Interviewer: The target is the IrrE N-terminal-like domain-containing protein from Fructilactobacillus florum: MNCKNQQQLPFIIAHEISHILNCDQSDAKLCFSTLLNTKYEFKANCGAIELLVPYYLNSLDNYEQANLDDFMKMFAIPVDMQDICKCKIINYVQK

The starting design is an 82-residue minibinder: NALRELLKNLIKFAISLAKGDISKVEEAFKKIADDADNVSSEDIEAFMSIIDSIMKKSGGISENMYNAFKKIKELLEEKLKQ

Predicted complex (target, then binder):
């Protein structure tokens, strides 16, 4: 692993945390269901982004300074998750 | 709940490690240790399972970061013995 993966580490951790938070204790074994694996990975990515948004936004002087590219670069979030990142930032700000 | 607070502090730990902010790494570690005193053994085991998953999936992270997560695991193992 190199320096790129150090920057992405918080996202990787938030992804694993989201798997645990999304699984009921009684359903933990069912989360390994083969055909649903892609769905669980997508939900884990959504949860990871949701967990990271406050850490980015609370580092700003005000939420008007929020920049989607800056958020994604901060945690090296893959570009294909841009729409998820945008939605989670907007939802947090509109609270 | 207490498990959720431990998880939030783990995220802070990881962010601080990625930035190289040692004082915030130490702060997050202390908060994890303090919060661990307030959770059940079942919650500690769940949290350790997350640490194990991180260390397994992140096997290519820097040795320094790997060792940092290993220290969290050792702290939690001590808490379980109490």

Where do they meet?

Designer: The binder's first, third and fourth helices cover a largely hydrophobic target surface, including Leu9, Pro10, Ile13, Ile17, Ile20 and Tyr55, beside the acidic Glu16. All structures and binding outcomes here are computed, not measured.

Interviewer: Does the binder's p.Ile54Val variant bind more tightly or more loosely than the start?

Designer: More tightly, by prediction, so it becomes the parent for further changes. In helix 3, valine keeps isoleucine's contact with target Ile13, while binder Ile50 gains target Ile17 and binder Ser53 gains target Glu16. The smaller side chain may let the helix settle closer.

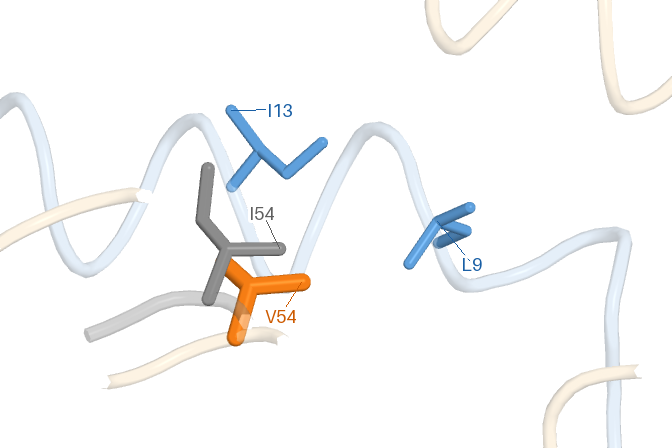
The p.Ile54Val change, with the old side chain gray, the new one orange, and target Leu9 and Ile13 blue. Only one of the repeated predictions is pictured each time, with dashes for its possible hydrogen bonds; the text counts only contacts that most of the models share.

Interviewer: True or false: p.Ala18Lys/p.Ile61Val/p.Ser62Asn binds less tightly than the parent.

Designer: True, far less in the prediction, with no reliable placement. Binder Ala18, in helix 1, and loop residue Ser62 originally graze target Gln6, while binder Ile61 meets target Cys3. Lysine may fit poorly there, but its effect isn't isolated.

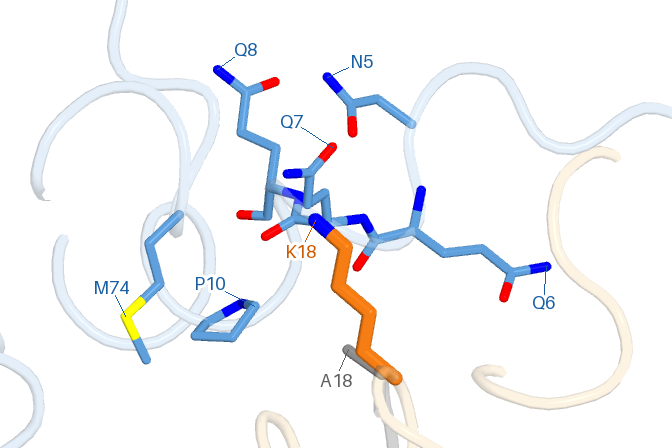
The p.Ala18Lys change overlaid on the parent's pose, with target Gln6, Gln7 and Pro10.

Interviewer: Would p.Lys12Thr/p.Ser62Trp bind more weakly or more strongly?

Designer: More weakly, the model suggests. Binder position 12, in helix 1, trades packing against target Tyr55 for a hydrogen bond. Tryptophan covers target Gln6 and Leu9, but binder Met65 and Phe69 lose those respective contacts, so it may simply displace useful packing.

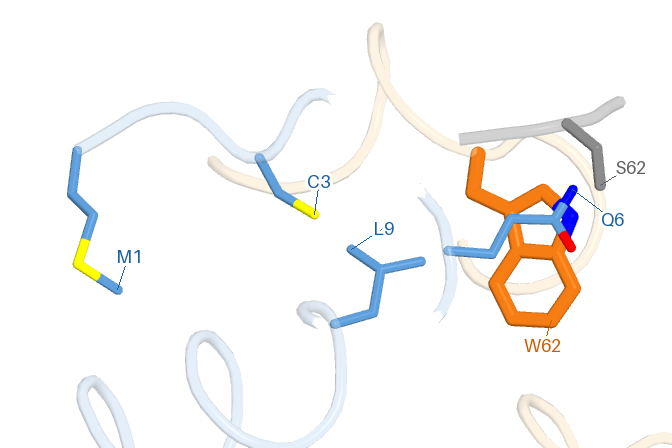
The p.Ser62Trp change, with target Cys3, Gln6 and Leu9.

Interviewer: Does p.Leu7Met/p.Ile11Leu/p.Ile15Lys sacrifice binding strength?

Designer: Yes, predicted strength falls sharply, and no credible complex emerges. In the parent, these helix 1 residues cover target Pro10, Ile17, Leu21, Leu51, Tyr55 and Phe75. Burying lysine's charge there is a plausible cause, though unproven.

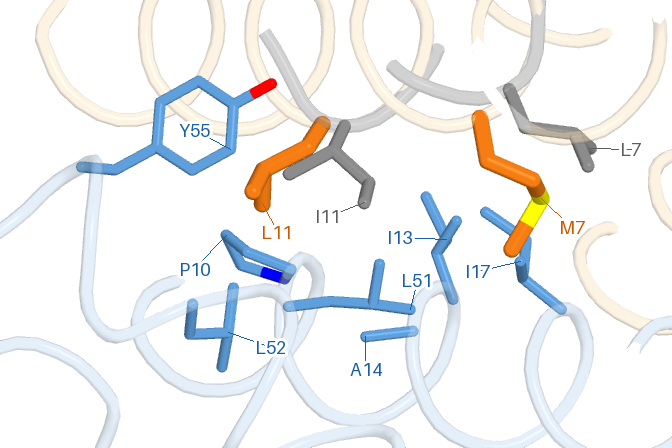
The p.Ile11Leu/p.Leu7Met changes overlaid on the parent's pose, with target Ile17, Leu51 and Tyr55.

Interviewer: Does p.Leu10Asp/p.Ala14Leu/p.Met65Arg undermine what the parent does well?

Designer: Yes, predicted binding suffers badly, leaving the pose uncertain. In the parent, helix 1's Leu10 and Ala14 touch target Ile13 and Pro10 respectively, and helix 4's Met65 touches target Gln6 and Leu9. Added charge and bulk probably suit this mostly nonpolar patch poorly.

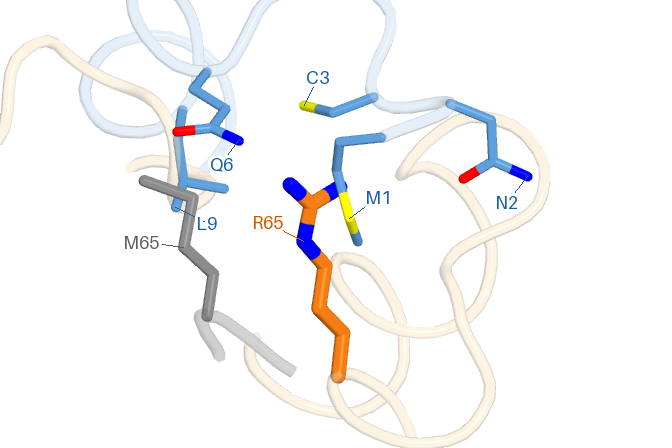
The p.Met65Arg change overlaid on the parent's pose, with target Cys3, Gln6 and Leu9.

Interviewer: Is p.Arg4Tyr/p.Ile61Tyr tighter or looser than the parent?

Designer: Neither; it is predicted to bind about as well, so the parent stays. Binder Tyr4, in helix 1, rests on target Leu21, which arginine only brushes. Position 61 shifts from target Cys3 to Leu9. The added hydrophobic contact brings no evident gain.

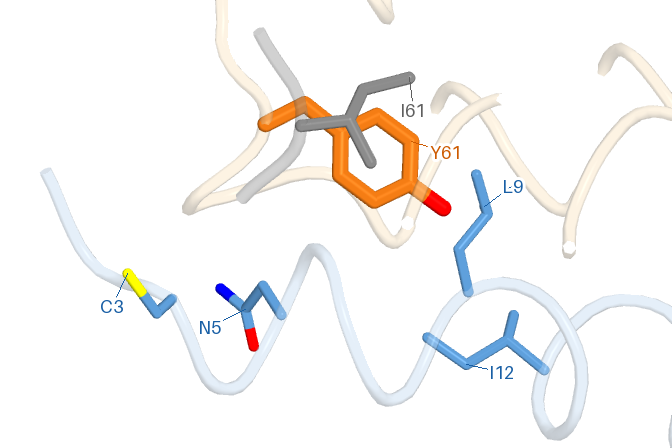
The p.Ile61Tyr change, with target Cys3, Leu9 and Ile12.

Interviewer: True or false: p.Leu10Phe/p.Glu63Arg binds less tightly.

Designer: False; computed binding is roughly equal, and neither change is kept. Phenylalanine preserves leucine's hydrophobic contact with target Ile13, amid gains and losses elsewhere. Binder position 63, in helix 4, makes no lasting contact with either charge.

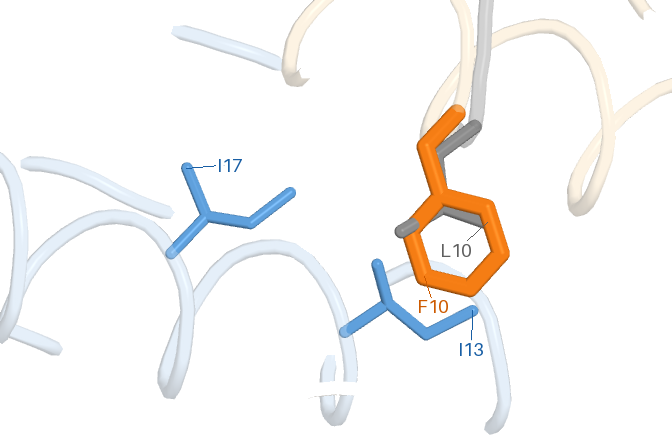
The p.Leu10Phe change, with target Ile13 and Ile17.

Interviewer: Would p.Leu7Val/p.Met65Leu be weaker or stronger?

Designer: Much weaker, by prediction, with no dependable pose. The parent's Leu7 lies against target Ile17 and Leu21, and its Met65 against target Gln6 and Leu9. Both replacements remain hydrophobic, so shorter reach or different branching may be responsible.

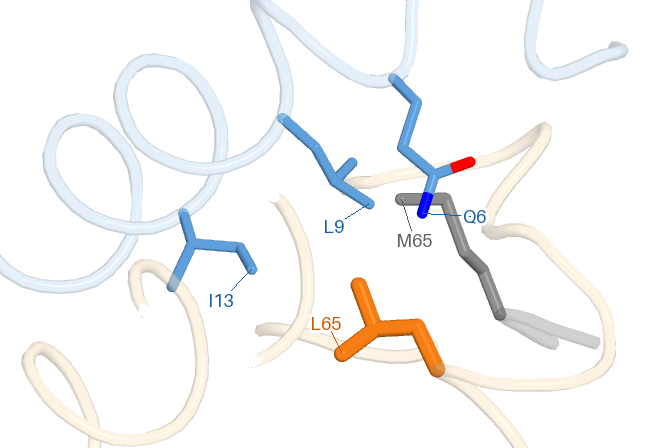
The p.Met65Leu change, with target Gln6, Leu9 and Ile13.

Interviewer: Does p.Ile15Tyr/p.Gly60Trp sacrifice strength?

Designer: Yes, a great deal in the model, which cannot place this variant reliably. The parent's Ile15 fits against target Pro10, Tyr55 and Phe75, while its loop Gly60 skims the target's N-terminus. Large rings could crowd either spot, and losing glycine could strain the loop.

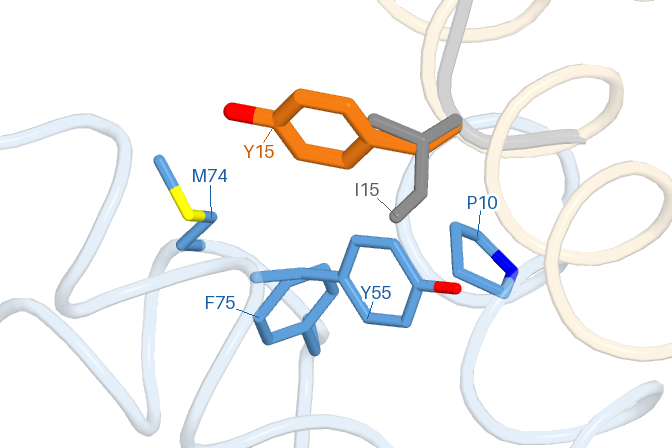
The p.Ile15Tyr change, with target Pro10, Tyr55 and Phe75.

Interviewer: Does p.Ala14Gly/p.Ser53Arg undermine the parent's binding?

Designer: No, it is predicted to build on it, and both changes carry forward. In helix 3, arginine replaces serine's hydrogen bond to target Glu16 with a salt bridge. Glycine only grazes target Pro10, where alanine packs, but binder Leu17 and Val54 gain contacts. Charge pairing and a closer fit may both contribute.

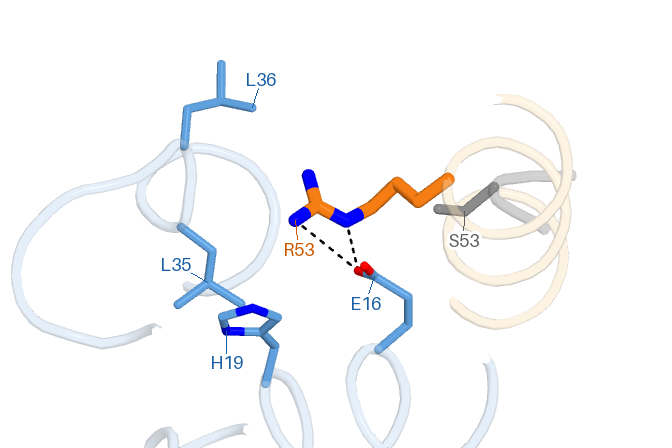
The p.Ser53Arg change, with target Glu16 and His19.

Interviewer: Does p.Ala46Arg/p.Ser58Met bind more tightly or more loosely?

Designer: More tightly, as computed, making it the new parent. Both original helix 3 residues hardly reach the target. Now arginine forms a salt bridge with target Asp24 and methionine meets target Leu9. Each longer side chain matches its partner's chemistry, though their contributions aren't separated.

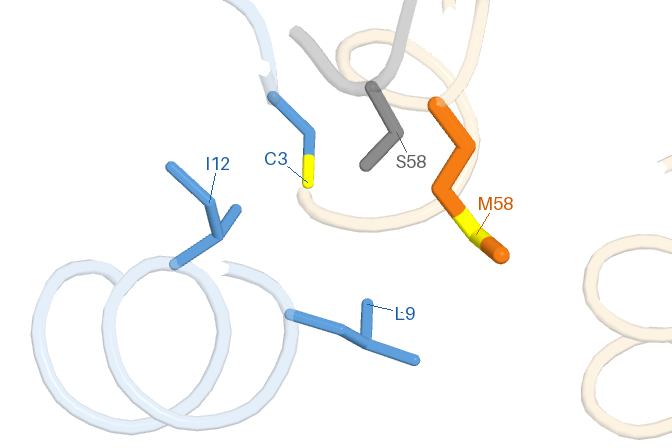
The p.Ser58Met change, with target Cys3, Leu9 and Ile12.

Interviewer: True or false: p.Leu7Tyr/p.Ala18Met/p.Arg46Phe binds less tightly.

Designer: True, according to the prediction. Tyrosine keeps leucine's partners. Methionine adds target Gln7 and Phe75 but loses alanine's backbone hydrogen bond to target Gln6. Phenylalanine exchanges the salt bridge with target Asp24 for packing against Ile20. The lost polar interactions may outweigh the new packing.

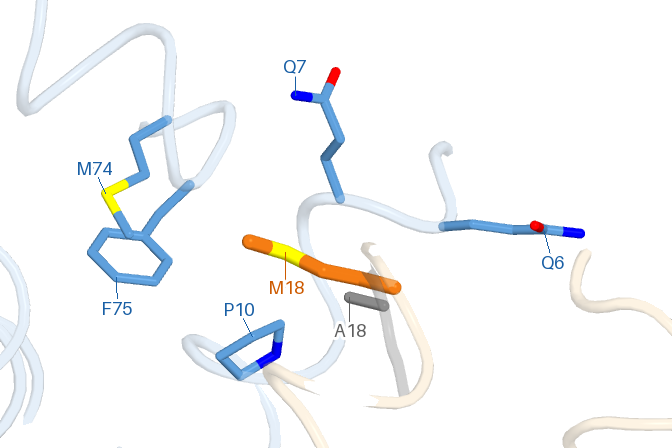
The p.Ala18Met change, with target Gln6, Gln7, Pro10 and Phe75.

Interviewer: Would p.Leu7Lys/p.Ile61Val be weaker or stronger?

Designer: Probably neither; predicted binding is similar, so the parent stands. Lysine retains target Ile17 and Leu21, presumably through its hydrocarbon stem, and position 61 moves from target Asn5 to Cys3 and Gln6. Binder Arg46 trades its salt bridge for packing, so that bridge seems replaceable.

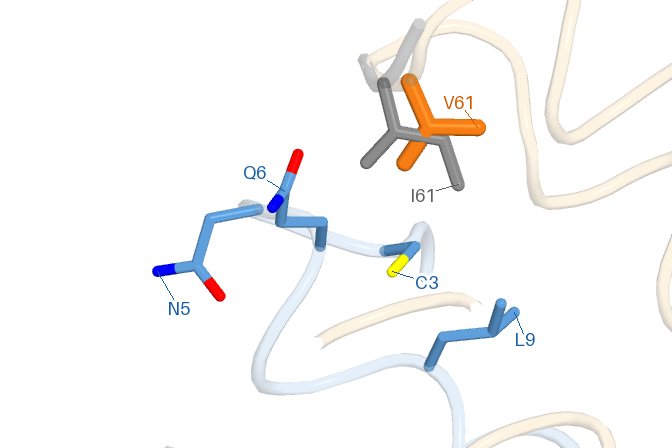
The p.Ile61Val change, with target Cys3, Asn5 and Gln6.

Interviewer: Does p.Ile61Leu/p.Phe69Leu sacrifice strength?

Designer: No, modelled strength is preserved, and the parent remains. Binder position 61 keeps target Asn5 and adds Cys3 and Gln6, while shortening binder Phe69, in helix 4, gives up target Leu9 and Ile13. These effects may cancel.

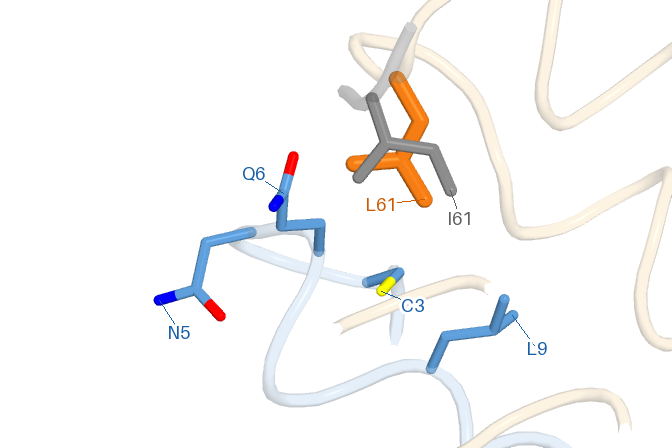
The p.Ile61Leu change, with target Cys3, Asn5 and Gln6.

Interviewer: Does p.Ile50Ala undermine what the parent does well?

Designer: No, it is expected to keep pace, though it isn't adopted. This helix 3 position loses target Ile17 but retains Glu16 and Ile20. Binder Arg46 and Arg53 gain hydrogen bonds to the target's backbone, perhaps compensating.

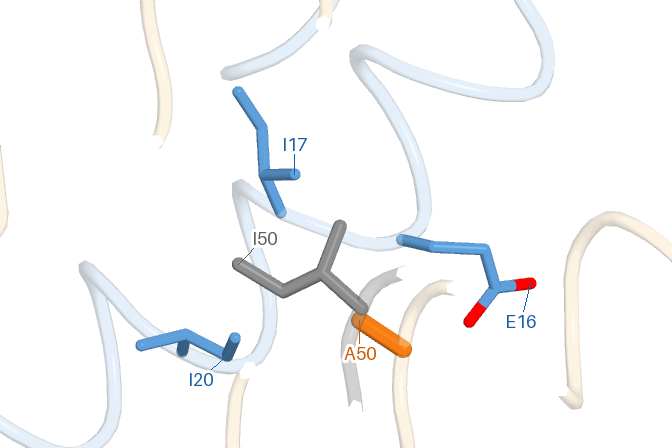
The p.Ile50Ala change, with target Glu16, Ile17 and Ile20.

Interviewer: Is p.Leu3Phe/p.Ile11Leu/p.Ala18Val tighter or looser than the parent?

Designer: Tighter, by prediction, and these helix 1 changes are kept. Position 3, previously without a stable partner, reaches target Ile20. Position 11 gives up target Ile17, retains Leu51 and Tyr55, and adds Pro10, Ile13, Ala14 and Leu52. Valine keeps target Pro10 and packs against Gln6 and Leu9, without alanine's backbone hydrogen bond. Broader hydrophobic coverage probably helps. Since p.Ile11Leu is tolerated here, its earlier companions look likelier causes of that variant's loss.

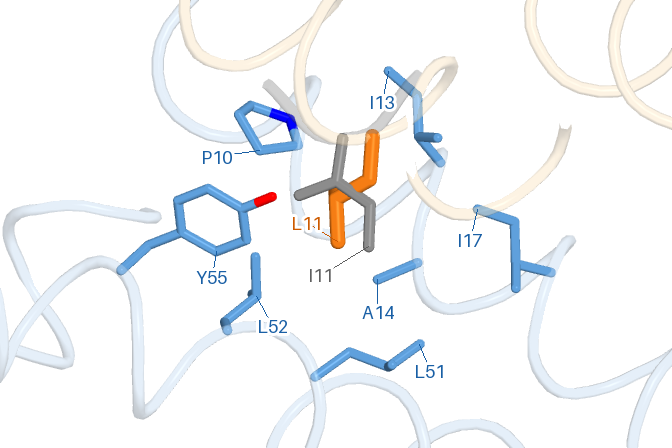
The p.Ile11Leu change, with target Pro10, Ile13, Ala14, Leu51, Leu52 and Tyr55.

Interviewer: Which design is best overall?

Designer: The one carrying p.Leu3Phe/p.Ile11Leu/p.Ala14Gly/p.Ala18Val/p.Ala46Arg/p.Ser53Arg/p.Ile54Val/p.Ser58Met. It is predicted to bind far better than the start, with a confidently modelled interface. Its sequence is: NAFRELLKNLLKFGISLVKGDISKVEEAFKKIADDADNVSSEDIERFMSIIDRVMKKMGGISENMYNAFKKIKELLEEKLKQ

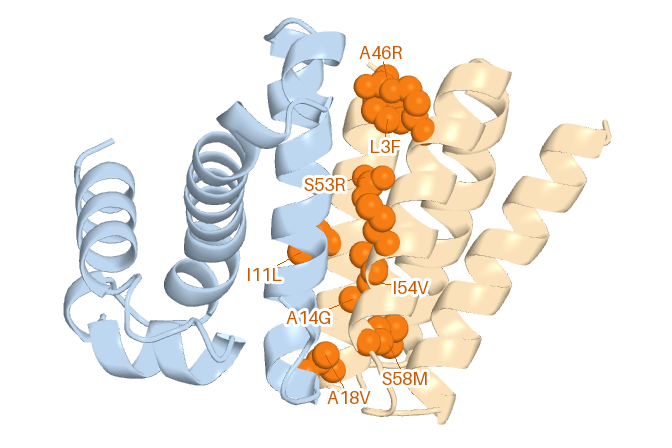
The final complex, with the target pale blue, the binder pale orange and the changed side chains as orange spheres.

Interviewer: What does this target want from a binder?

Designer: The predictions favor a hydrophobic face on helix 1, with binder Phe3, Leu7, Leu10, Leu11, Ile15 and Val18 covering the target from Leu9 to Leu21 and around Tyr55, and a small residue at binder position 14. On helix 3, they favor compact Val54 against target Ile13, Met58 against target Leu9, and positive side chains facing acids: binder Arg53 and Lys57 at target Glu16, and binder Arg46 at target Asp24. Binder position 61 accepts several hydrophobic shapes along the target's N-terminal stretch, and position 50 can be small.

They argue for keeping binder Ile15 and Met65, and for avoiding charge at positions 10, 15, 18 and 65 and large rings at 15, 60 and 62. Those cautions come from combined changes, so each remains an inference.